# Substitutions in a minibinder against ribonuclease VapC

The target is ribonuclease VapC from a Deltaproteobacteria bacterium.

Target sequence: MLRAPFARRVGADAVVDASVWVSRLVPSDVNHKATVDWFERRGEEGSLLVAPAVMRPEVSGAIARRTRDRKLARRAIERLLRLSTLRIVTVDWRLAEHAASLAADLRLRGADATYVAVADRLHLPLVTWDREQRERAKEAVRTVTAT

Starting binder sequence: MSETEKKIEKVFDLVDELMENPEMTLDDLFSKIAEALGIEYDSSKINDYDSPIHLAIKDDEYNIYVIDAADFIITLWIDANDPNKVSVVGVRYK

Computed backbone of the complex, before any changes:
Amino acid sequence: MLRAPFARRVGADAVVDASVWVSRLVPSDVNHKATVDWFERRGEEGSLLVAPAVMRPEVSGAIARRTRDRKLARRAIERLLRLSTLRIVTVDWRLAEHAASLAADLRLRGADATYVAVADRLHLPLVTWDREQRERAKEAVRTVTAT
Amino acid sequence: MSETEKKIEKVFDLVDELMENPEMTLDDLFSKIAEALGIEYDSSKINDYDSPIHLAIKDDEYNIYVIDAADFIITLWIDANDPNKVSVVGVRYK
Repeated sequence: MLRAPFARRVGADAVVDASVWVSRLVPSDVNHKATVDWFERRGEEGSLLVAPAVMRPEVSGAIARRTRDRKLARRAIERLLRLSTLRIVTVDWRLAEHAASLAADLRLRGADATYVAVADRLHLPLVTWDREQRERAKEAVRTVTAT
Repeated sequence: MSETEKKIEKVFDLVDELMENPEMTLDDLFSKIAEALGIEYDSSKINDYDSPIHLAIKDDEYNIYVIDAADFIITLWIDANDPNKVSVVGVRYK
């Protein structure tokens, strides 16, 4: 087939917060089983999973803290980045300005606001286990958990 | 097939045409999409987030465009170095 890949169906694509990635990668996480099931369903649908570049240091740091193993954290991120349906977007000046505005208006931490900015710009839901992020971000974007 | 589904299929066909025809430009694509969907396209407003067709995120690997139609939104992930190479077409119903 000479034709390139094409459109996804409605409702499956999402921006995925660091809390969901960490929950997927850390078996002792309280939400691990739900998150694994969620990722399996998204994989069956071929869903696009989007995150800003800040996801990489956030997840790496969280895994290192939870496992006390810096090399394991590095390897976990490397494996994650091989997912064919994962798309990581650069945080340029325009996106950073939008995220800064959201952080101030919604009282979000800087990294949290960056996920919200991407979700807002791409018209995608934000998936997160962080209740505070969900509560504050729902004024700007649709927010859901990985259930 | 619903009228909305027919419009989405027309967009897919136009994206296929862009990818198969190196002489077709993004300007050509967006003009044809706008006509098919009954929305405005103005190339001078490509950086205006309020325009129905605009550049939403610029990335080293992709230029990501949004097409905001009446009943749905399409995202186009286009190679940053080859405007005829579309990686992803996302569709979200409103």

Nothing here is measured: every structure and every effect on binding is a model's prediction.

## 1. Y49L

The binder's Tyr49, in a loop, hydrogen-bonds to and rests against the target's Arg94 and Arg121. The Y49L variant is predicted to bind better and becomes the parent, the design on which further substitutions are made. Leucine keeps only the packing on Arg121. Those hydrogen bonds appear dispensable, though the contacts do not explain the gain.

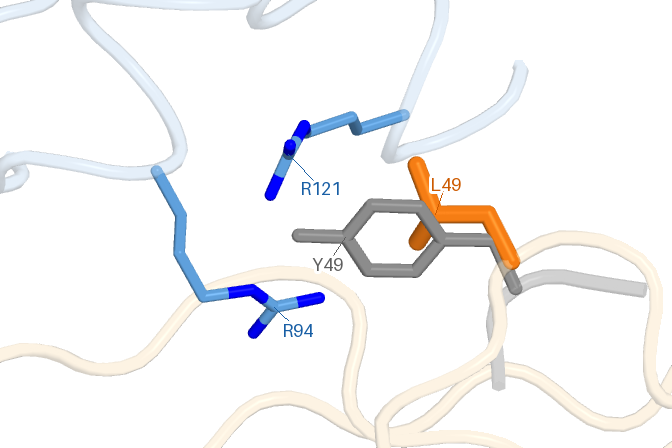
Y49L beside the target's Arg94 and Arg121, with the old side chain gray, the new one orange and target residues blue. In every panel, a dashed line is a polar contact in that particular model; some don't hold up in repeat predictions, and the text doesn't count them.

## 2. A56L

Ala56, in the binder's first strand, lies against the target's Arg121 and makes a backbone hydrogen bond to it. Grafting A56L onto the parent greatly loosens its predicted grip, and the substitution is dropped. The variant cannot be placed reliably on the target, so its contacts are unknown. Leucine may be too bulky where the backbone approaches so closely.

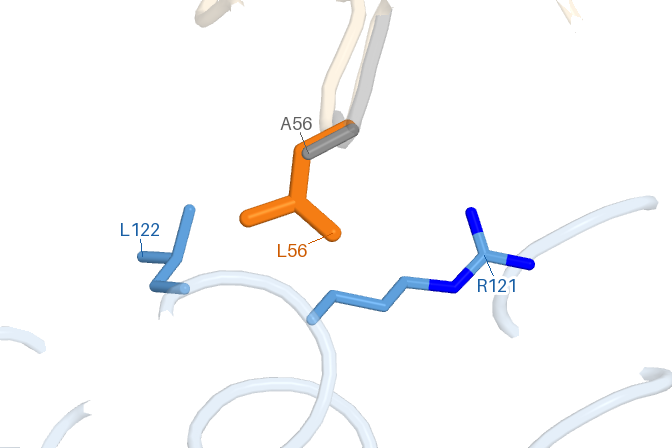
A56L laid onto the parent's pose, with the target's Arg121 and Leu122.

## 3. D59Y

On the same strand, Asp59 touches the target's Val89 and hydrogen-bonds to both the side chain and backbone of Thr90. D59Y is predicted to be on par with the parent, which stays. Tyrosine instead bonds to the target's Ile88 backbone and lies along Ile88, Val89 and Thr90. The broader packing may offset the lost bonds.

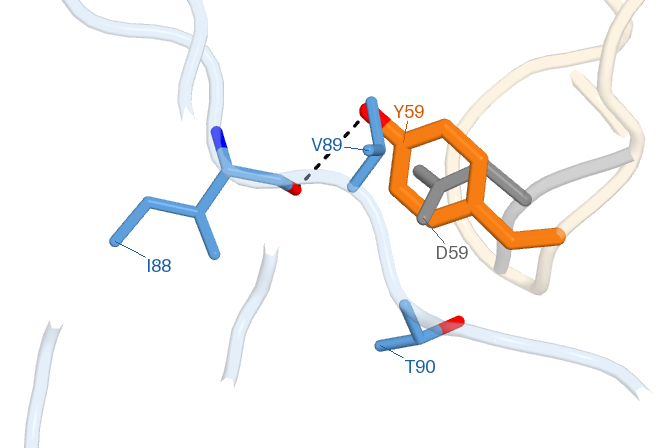
D59Y with the target's Ile88, Val89 and Thr90.

## 4. I73N

Ile73, in the binder's third strand, sits against the target's His123. The expectation is that I73N weakens binding, so it is set aside. Asparagine still touches His123, but a small polar amide probably covers the ring less well. Elsewhere, despite some new contacts, the binder's Asn47 loses its backbone hydrogen bond to the target's Arg94, and Ile57 leaves the target's Val118.

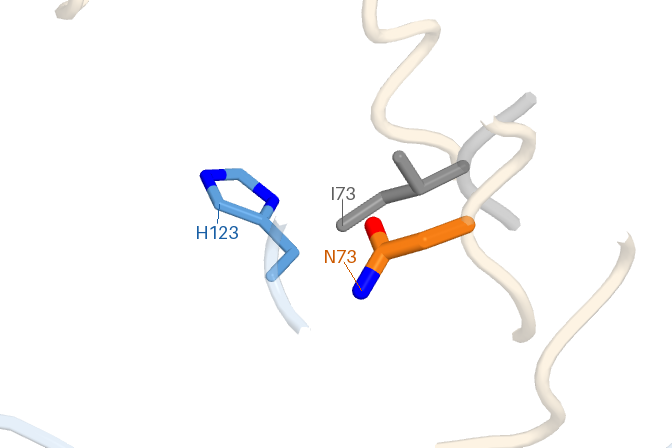
I73N next to the target's His123.

## 5. D59Y and V88Q

D59Y again replaces the aspartate bonded to the target's Thr90, while V88Q replaces a fourth-strand valine touching the target's Arg9. This variant is predicted to bind about the same, and neither substitution is kept. Tyr59 lies along the target's Ile88, Val89 and Thr90 without hydrogen bonds, and Gln88 meets the target's Leu48. Since D59Y alone is also neutral, glutamine seems to add little.

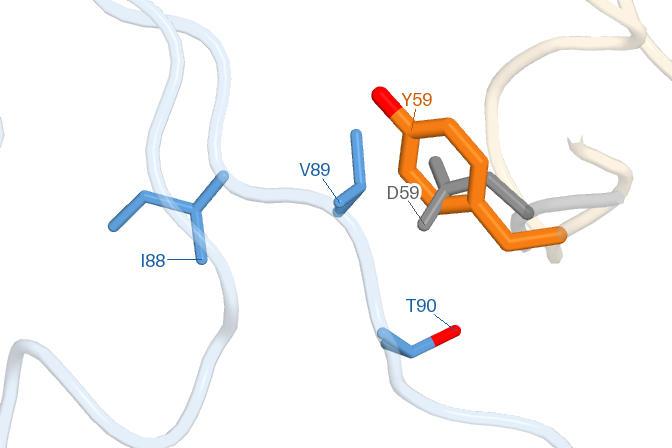
D59Y in the double variant, with the target's Ile88, Val89 and Thr90.

## 6. I73Y

I73Y puts an aromatic ring in place of the isoleucine touching the target's His123. Adding it improves the modelled grip, and the variant becomes the parent. Tyrosine keeps that contact, and its broad face plausibly suits histidine better than isoleucine or asparagine does. The binder's Phe12 also reaches the target's Phe6, and Asp60 gains a backbone hydrogen bond to the target's Thr90.

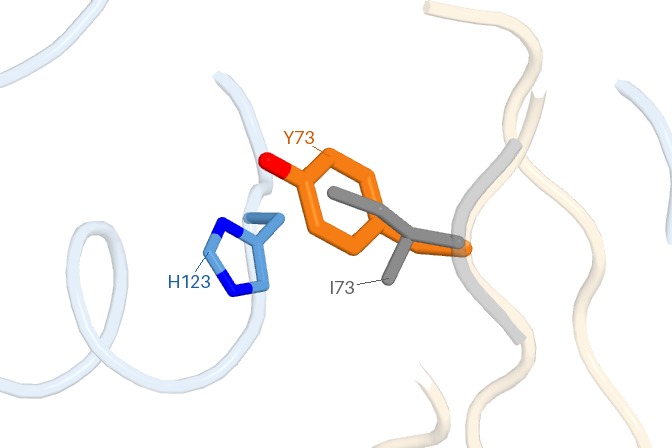
I73Y next to the target's His123.

## 7. L49D and S87F

The binder's Leu49 rests on the target's Arg121, and Ser87, in the fourth strand, pairs backbone to backbone with the target's Ala7. Together, L49D and S87F leave predicted binding level with the parent, so both are dropped. Asp49 forms salt bridges with the target's Arg94 and Arg121, while Phe87 preserves the backbone pairing. The bridges may barely repay the cost of shedding water, or the two substitutions may cancel.

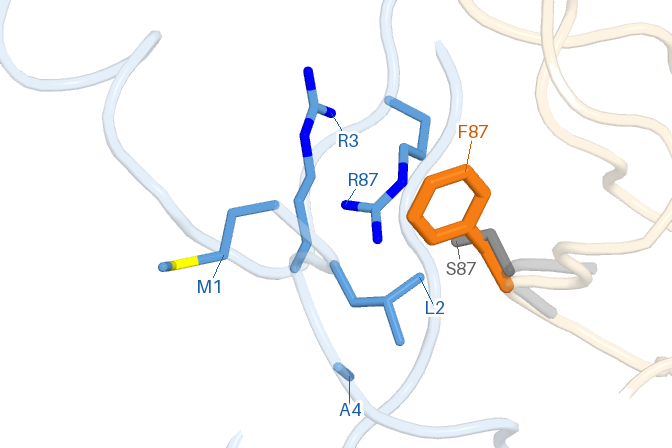
S87F with the target's Met1, Leu2, Arg3, Ala4 and Arg87.

## 8. Y73F

Y73F removes the hydroxyl from the binder's Tyr73, which lies on the target's His123. The prediction is that binding is unchanged, and tyrosine stays. Phenylalanine makes the same contact, suggesting that the ring matters and the hydroxyl contributes little.

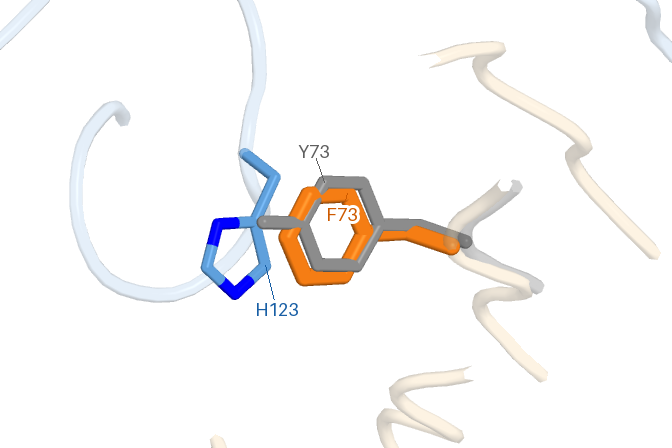
Y73F next to the target's His123.

## 9. F12W and V88D

Phe12, in the binder's first helix, touches the target's Phe6 and Arg8, while the binder's Val88 touches the target's Arg9 and Leu48. The variant with F12W and V88D is predicted to bind better, and both substitutions carry forward.

Trp12 keeps the old contacts and extends to the target's Val10. Asp88 stays against Leu48 and forms a salt bridge with the target's Arg87. The binder's Glu9 and Asp13 also gain salt bridges to Arg8, although Asp60 loses its bond to the target's Thr90. A larger ring and better charge matching could each help, but their shares cannot be separated.

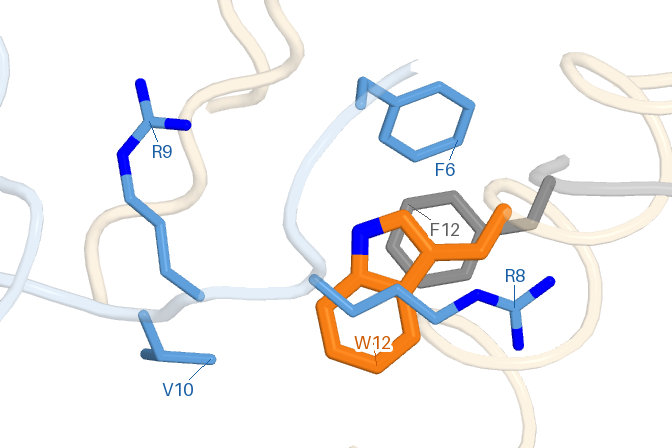
F12W among the target's Phe6, Arg8, Arg9 and Val10.

## 10. M19Q

Met19, further along the binder's first helix, leans on the target's Phe6. Introducing M19Q leaves the modelled grip much as it was, and methionine is retained. Glutamine contacts the target's Arg3 instead. With the binder's Trp12 and Asp16 also touching Phe6 in the parent, methionine's contribution may be redundant.

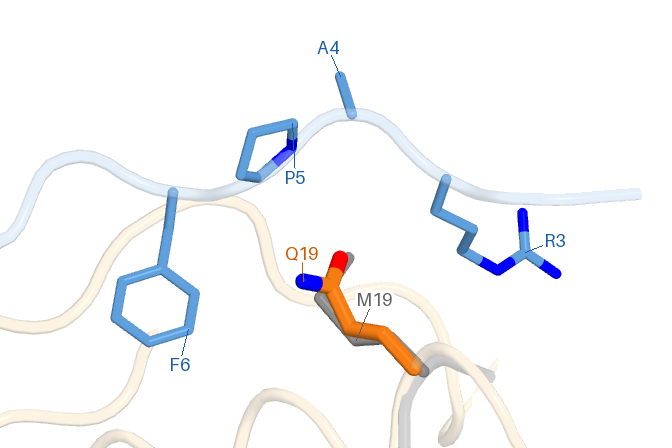
M19Q with the target's Arg3, Ala4, Pro5 and Phe6.

## 11. Y93T

Tyr93, near the binder's C-terminus, sits against the target's Val10. For predicted binding, Y93T is on par with the parent, which stands. The shorter threonine only grazes Val10, while the binder's Trp12 picks up the target's Arg9. The tyrosine contact seems to carry little weight.

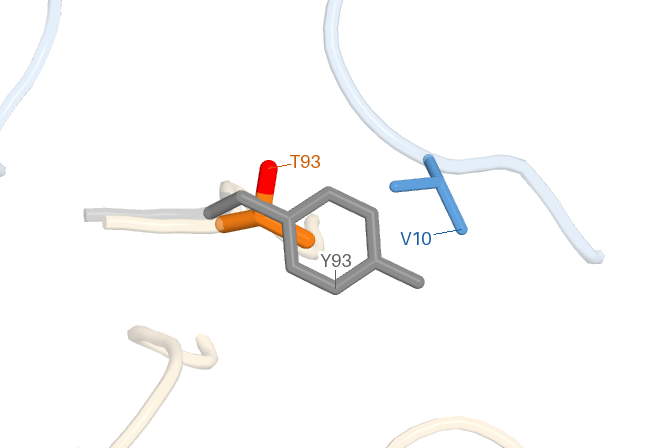
Y93T beside the target's Val10.

## 12. Y93L

Y93L replaces the same tyrosine, next to the target's Val10, with an aliphatic side chain. Binding is expected to stay about the same, and the substitution is not kept. Leucine maintains the Val10 contact yet fares like threonine, so this position appears tolerant of size and shape.

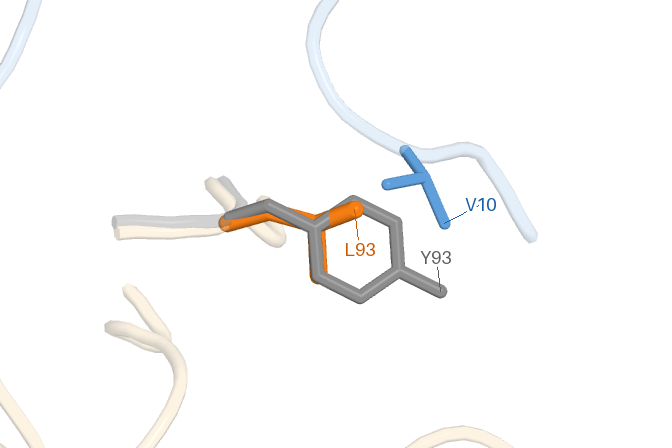
Y93L beside the target's Val10.

## 13. R92N

The binder's Arg92, in the fourth strand, hydrogen-bonds to the backbone of the target's His123, touches Pro125 and sits near the like-charged Arg142. The R92N variant is predicted to bind about as well as the parent, which is retained. Asparagine merely brushes the target's Gly11 to Asp13, His123 and Leu124. Relief of charge repulsion may balance the lost contacts.

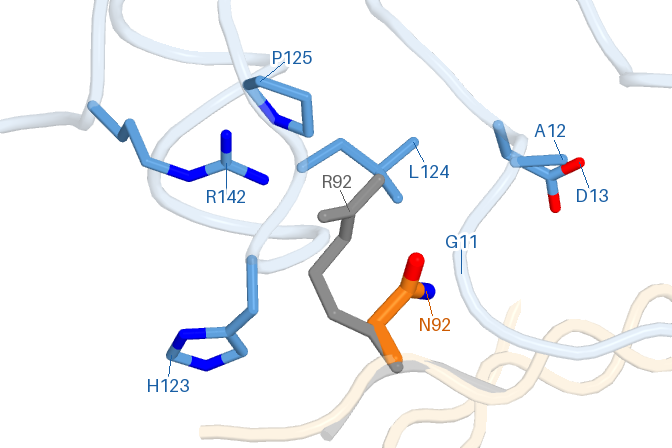
R92N with the target's Gly11 to Asp13, His123 to Pro125, and Arg142.

## 14. I57S

Ile57, in the binder's first strand, nestles among the target's Val89, Val118, Arg121 and Leu122. Putting I57S into the parent loosens its predicted grip, so isoleucine stays. Serine scarcely reaches Val89 and probably leaves this largely hydrophobic patch unfilled. The binder's Trp77 also loses contact with Val89, and Asp59 loses its bond to the target's Thr90 backbone.

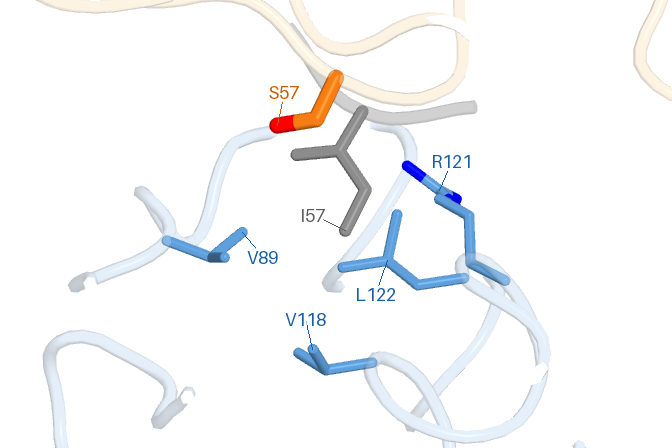
I57S among the target's Val89, Val118, Arg121 and Leu122.

## 15. D59K

D59K reverses the charge of the binder's Asp59, which touches the target's Val89 and Thr90 and hydrogen-bonds to the latter. The variant is predicted to be inferior to the parent and is discarded. Lysine bonds to the target's Ile88 backbone and lies on Ile88 and Val89, but unlike tyrosine it gives up Thr90 altogether. That loss, perhaps with added positive charge on an arginine-rich surface, could explain the difference.

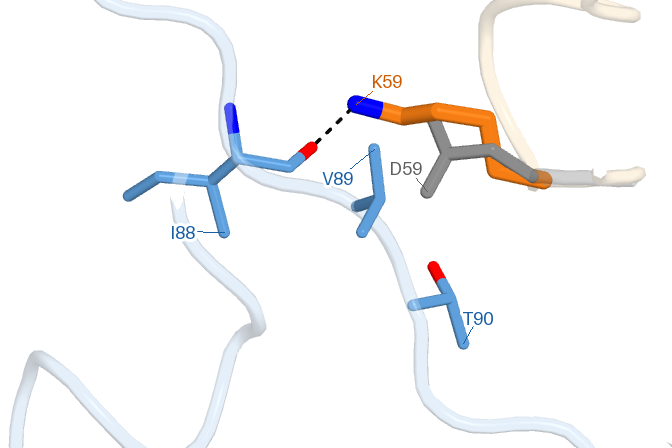
D59K with the target's Ile88, Val89 and Thr90.

## 16. K58I

Lys58, in the binder's first strand, makes only glancing contact with the target's Thr90 and Asp92. The expectation is that K58I leaves binding unchanged, and it is not adopted. Isoleucine likewise just skims those residues and the target's Arg94, so its hydrophobic surface probably finds little to cover.

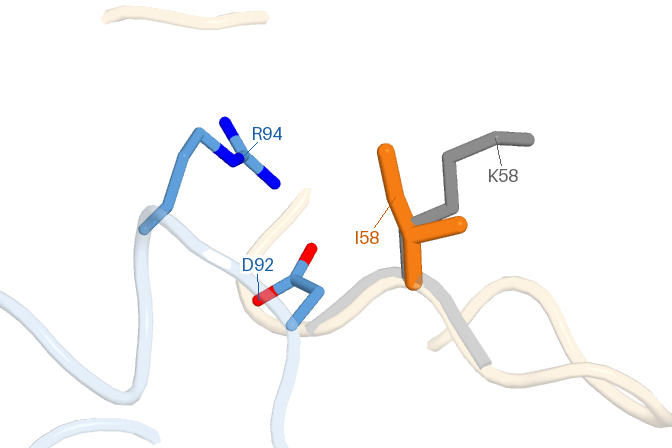
K58I near the target's Asp92 and Arg94.

## 17. R92Q

R92Q substitutes a neutral amide for the binder's Arg92, which bonds to the target's His123 backbone and touches Pro125, close to Arg142. This variant is predicted to bind about the same, so arginine remains. Glutamine settles against the target's Gly11 and Leu124. As with asparagine, losing a hydrogen bond and losing a repulsion may roughly cancel.

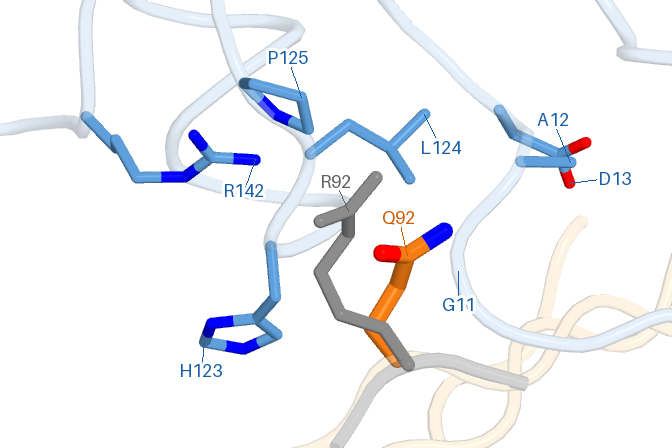
R92Q with the target's Gly11 to Asp13, His123 to Pro125, and Arg142.

## The final design and what the target wants

The best design is the variant from trial 9, carrying F12W, Y49L, I73Y and V88D. It is predicted to bind far better than the starting binder, with a confidently modelled interface.

Final binder sequence: MSETEKKIEKVWDLVDELMENPEMTLDDLFSKIAEALGIEYDSSKINDLDSPIHLAIKDDEYNIYVIDAADFYITLWIDANDPNKVSDVGVRYK

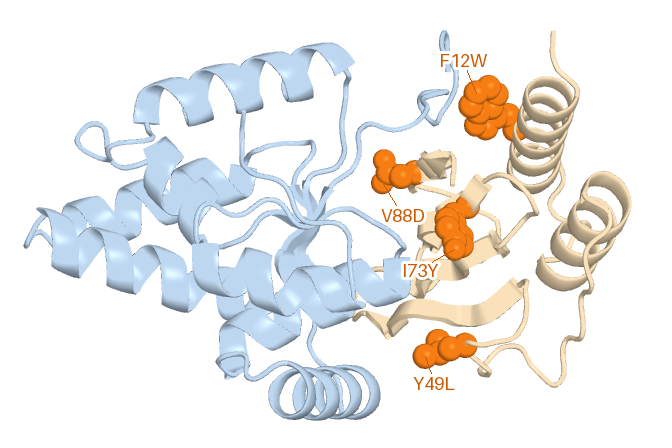
The final complex, with the target pale blue, the binder pale orange and side chains that differ from the start as orange spheres.

The predictions favor a hydrophobic side chain at binder position 57, filling the patch around the target's Val89, Val118 and Leu122. Beside it, position 56 does better with small alanine against the target's Arg121. Position 73 prefers tyrosine or phenylalanine on the target's His123. Position 59 accepts aspartate or tyrosine, both of which engage the target's Thr90, and leucine outperforms tyrosine at position 49. The binder's Trp77 spans the target's Leu48, Val50, Arg87 and Val89, but its importance is untested.

The models also favor the binder's Trp12 and Asp88 as a pair, the ring covering the target's Phe6, Arg8 and Val10 and the acid meeting Arg87. Acidic residues on the first helix complement the target's Arg8, though extra salt bridges do not guarantee a predicted gain. Binder positions 19, 58, 92 and 93 tolerate the substitutions tried. The predictions argue against bulk at 56, small polar side chains at 57 or 73, and lysine at 59.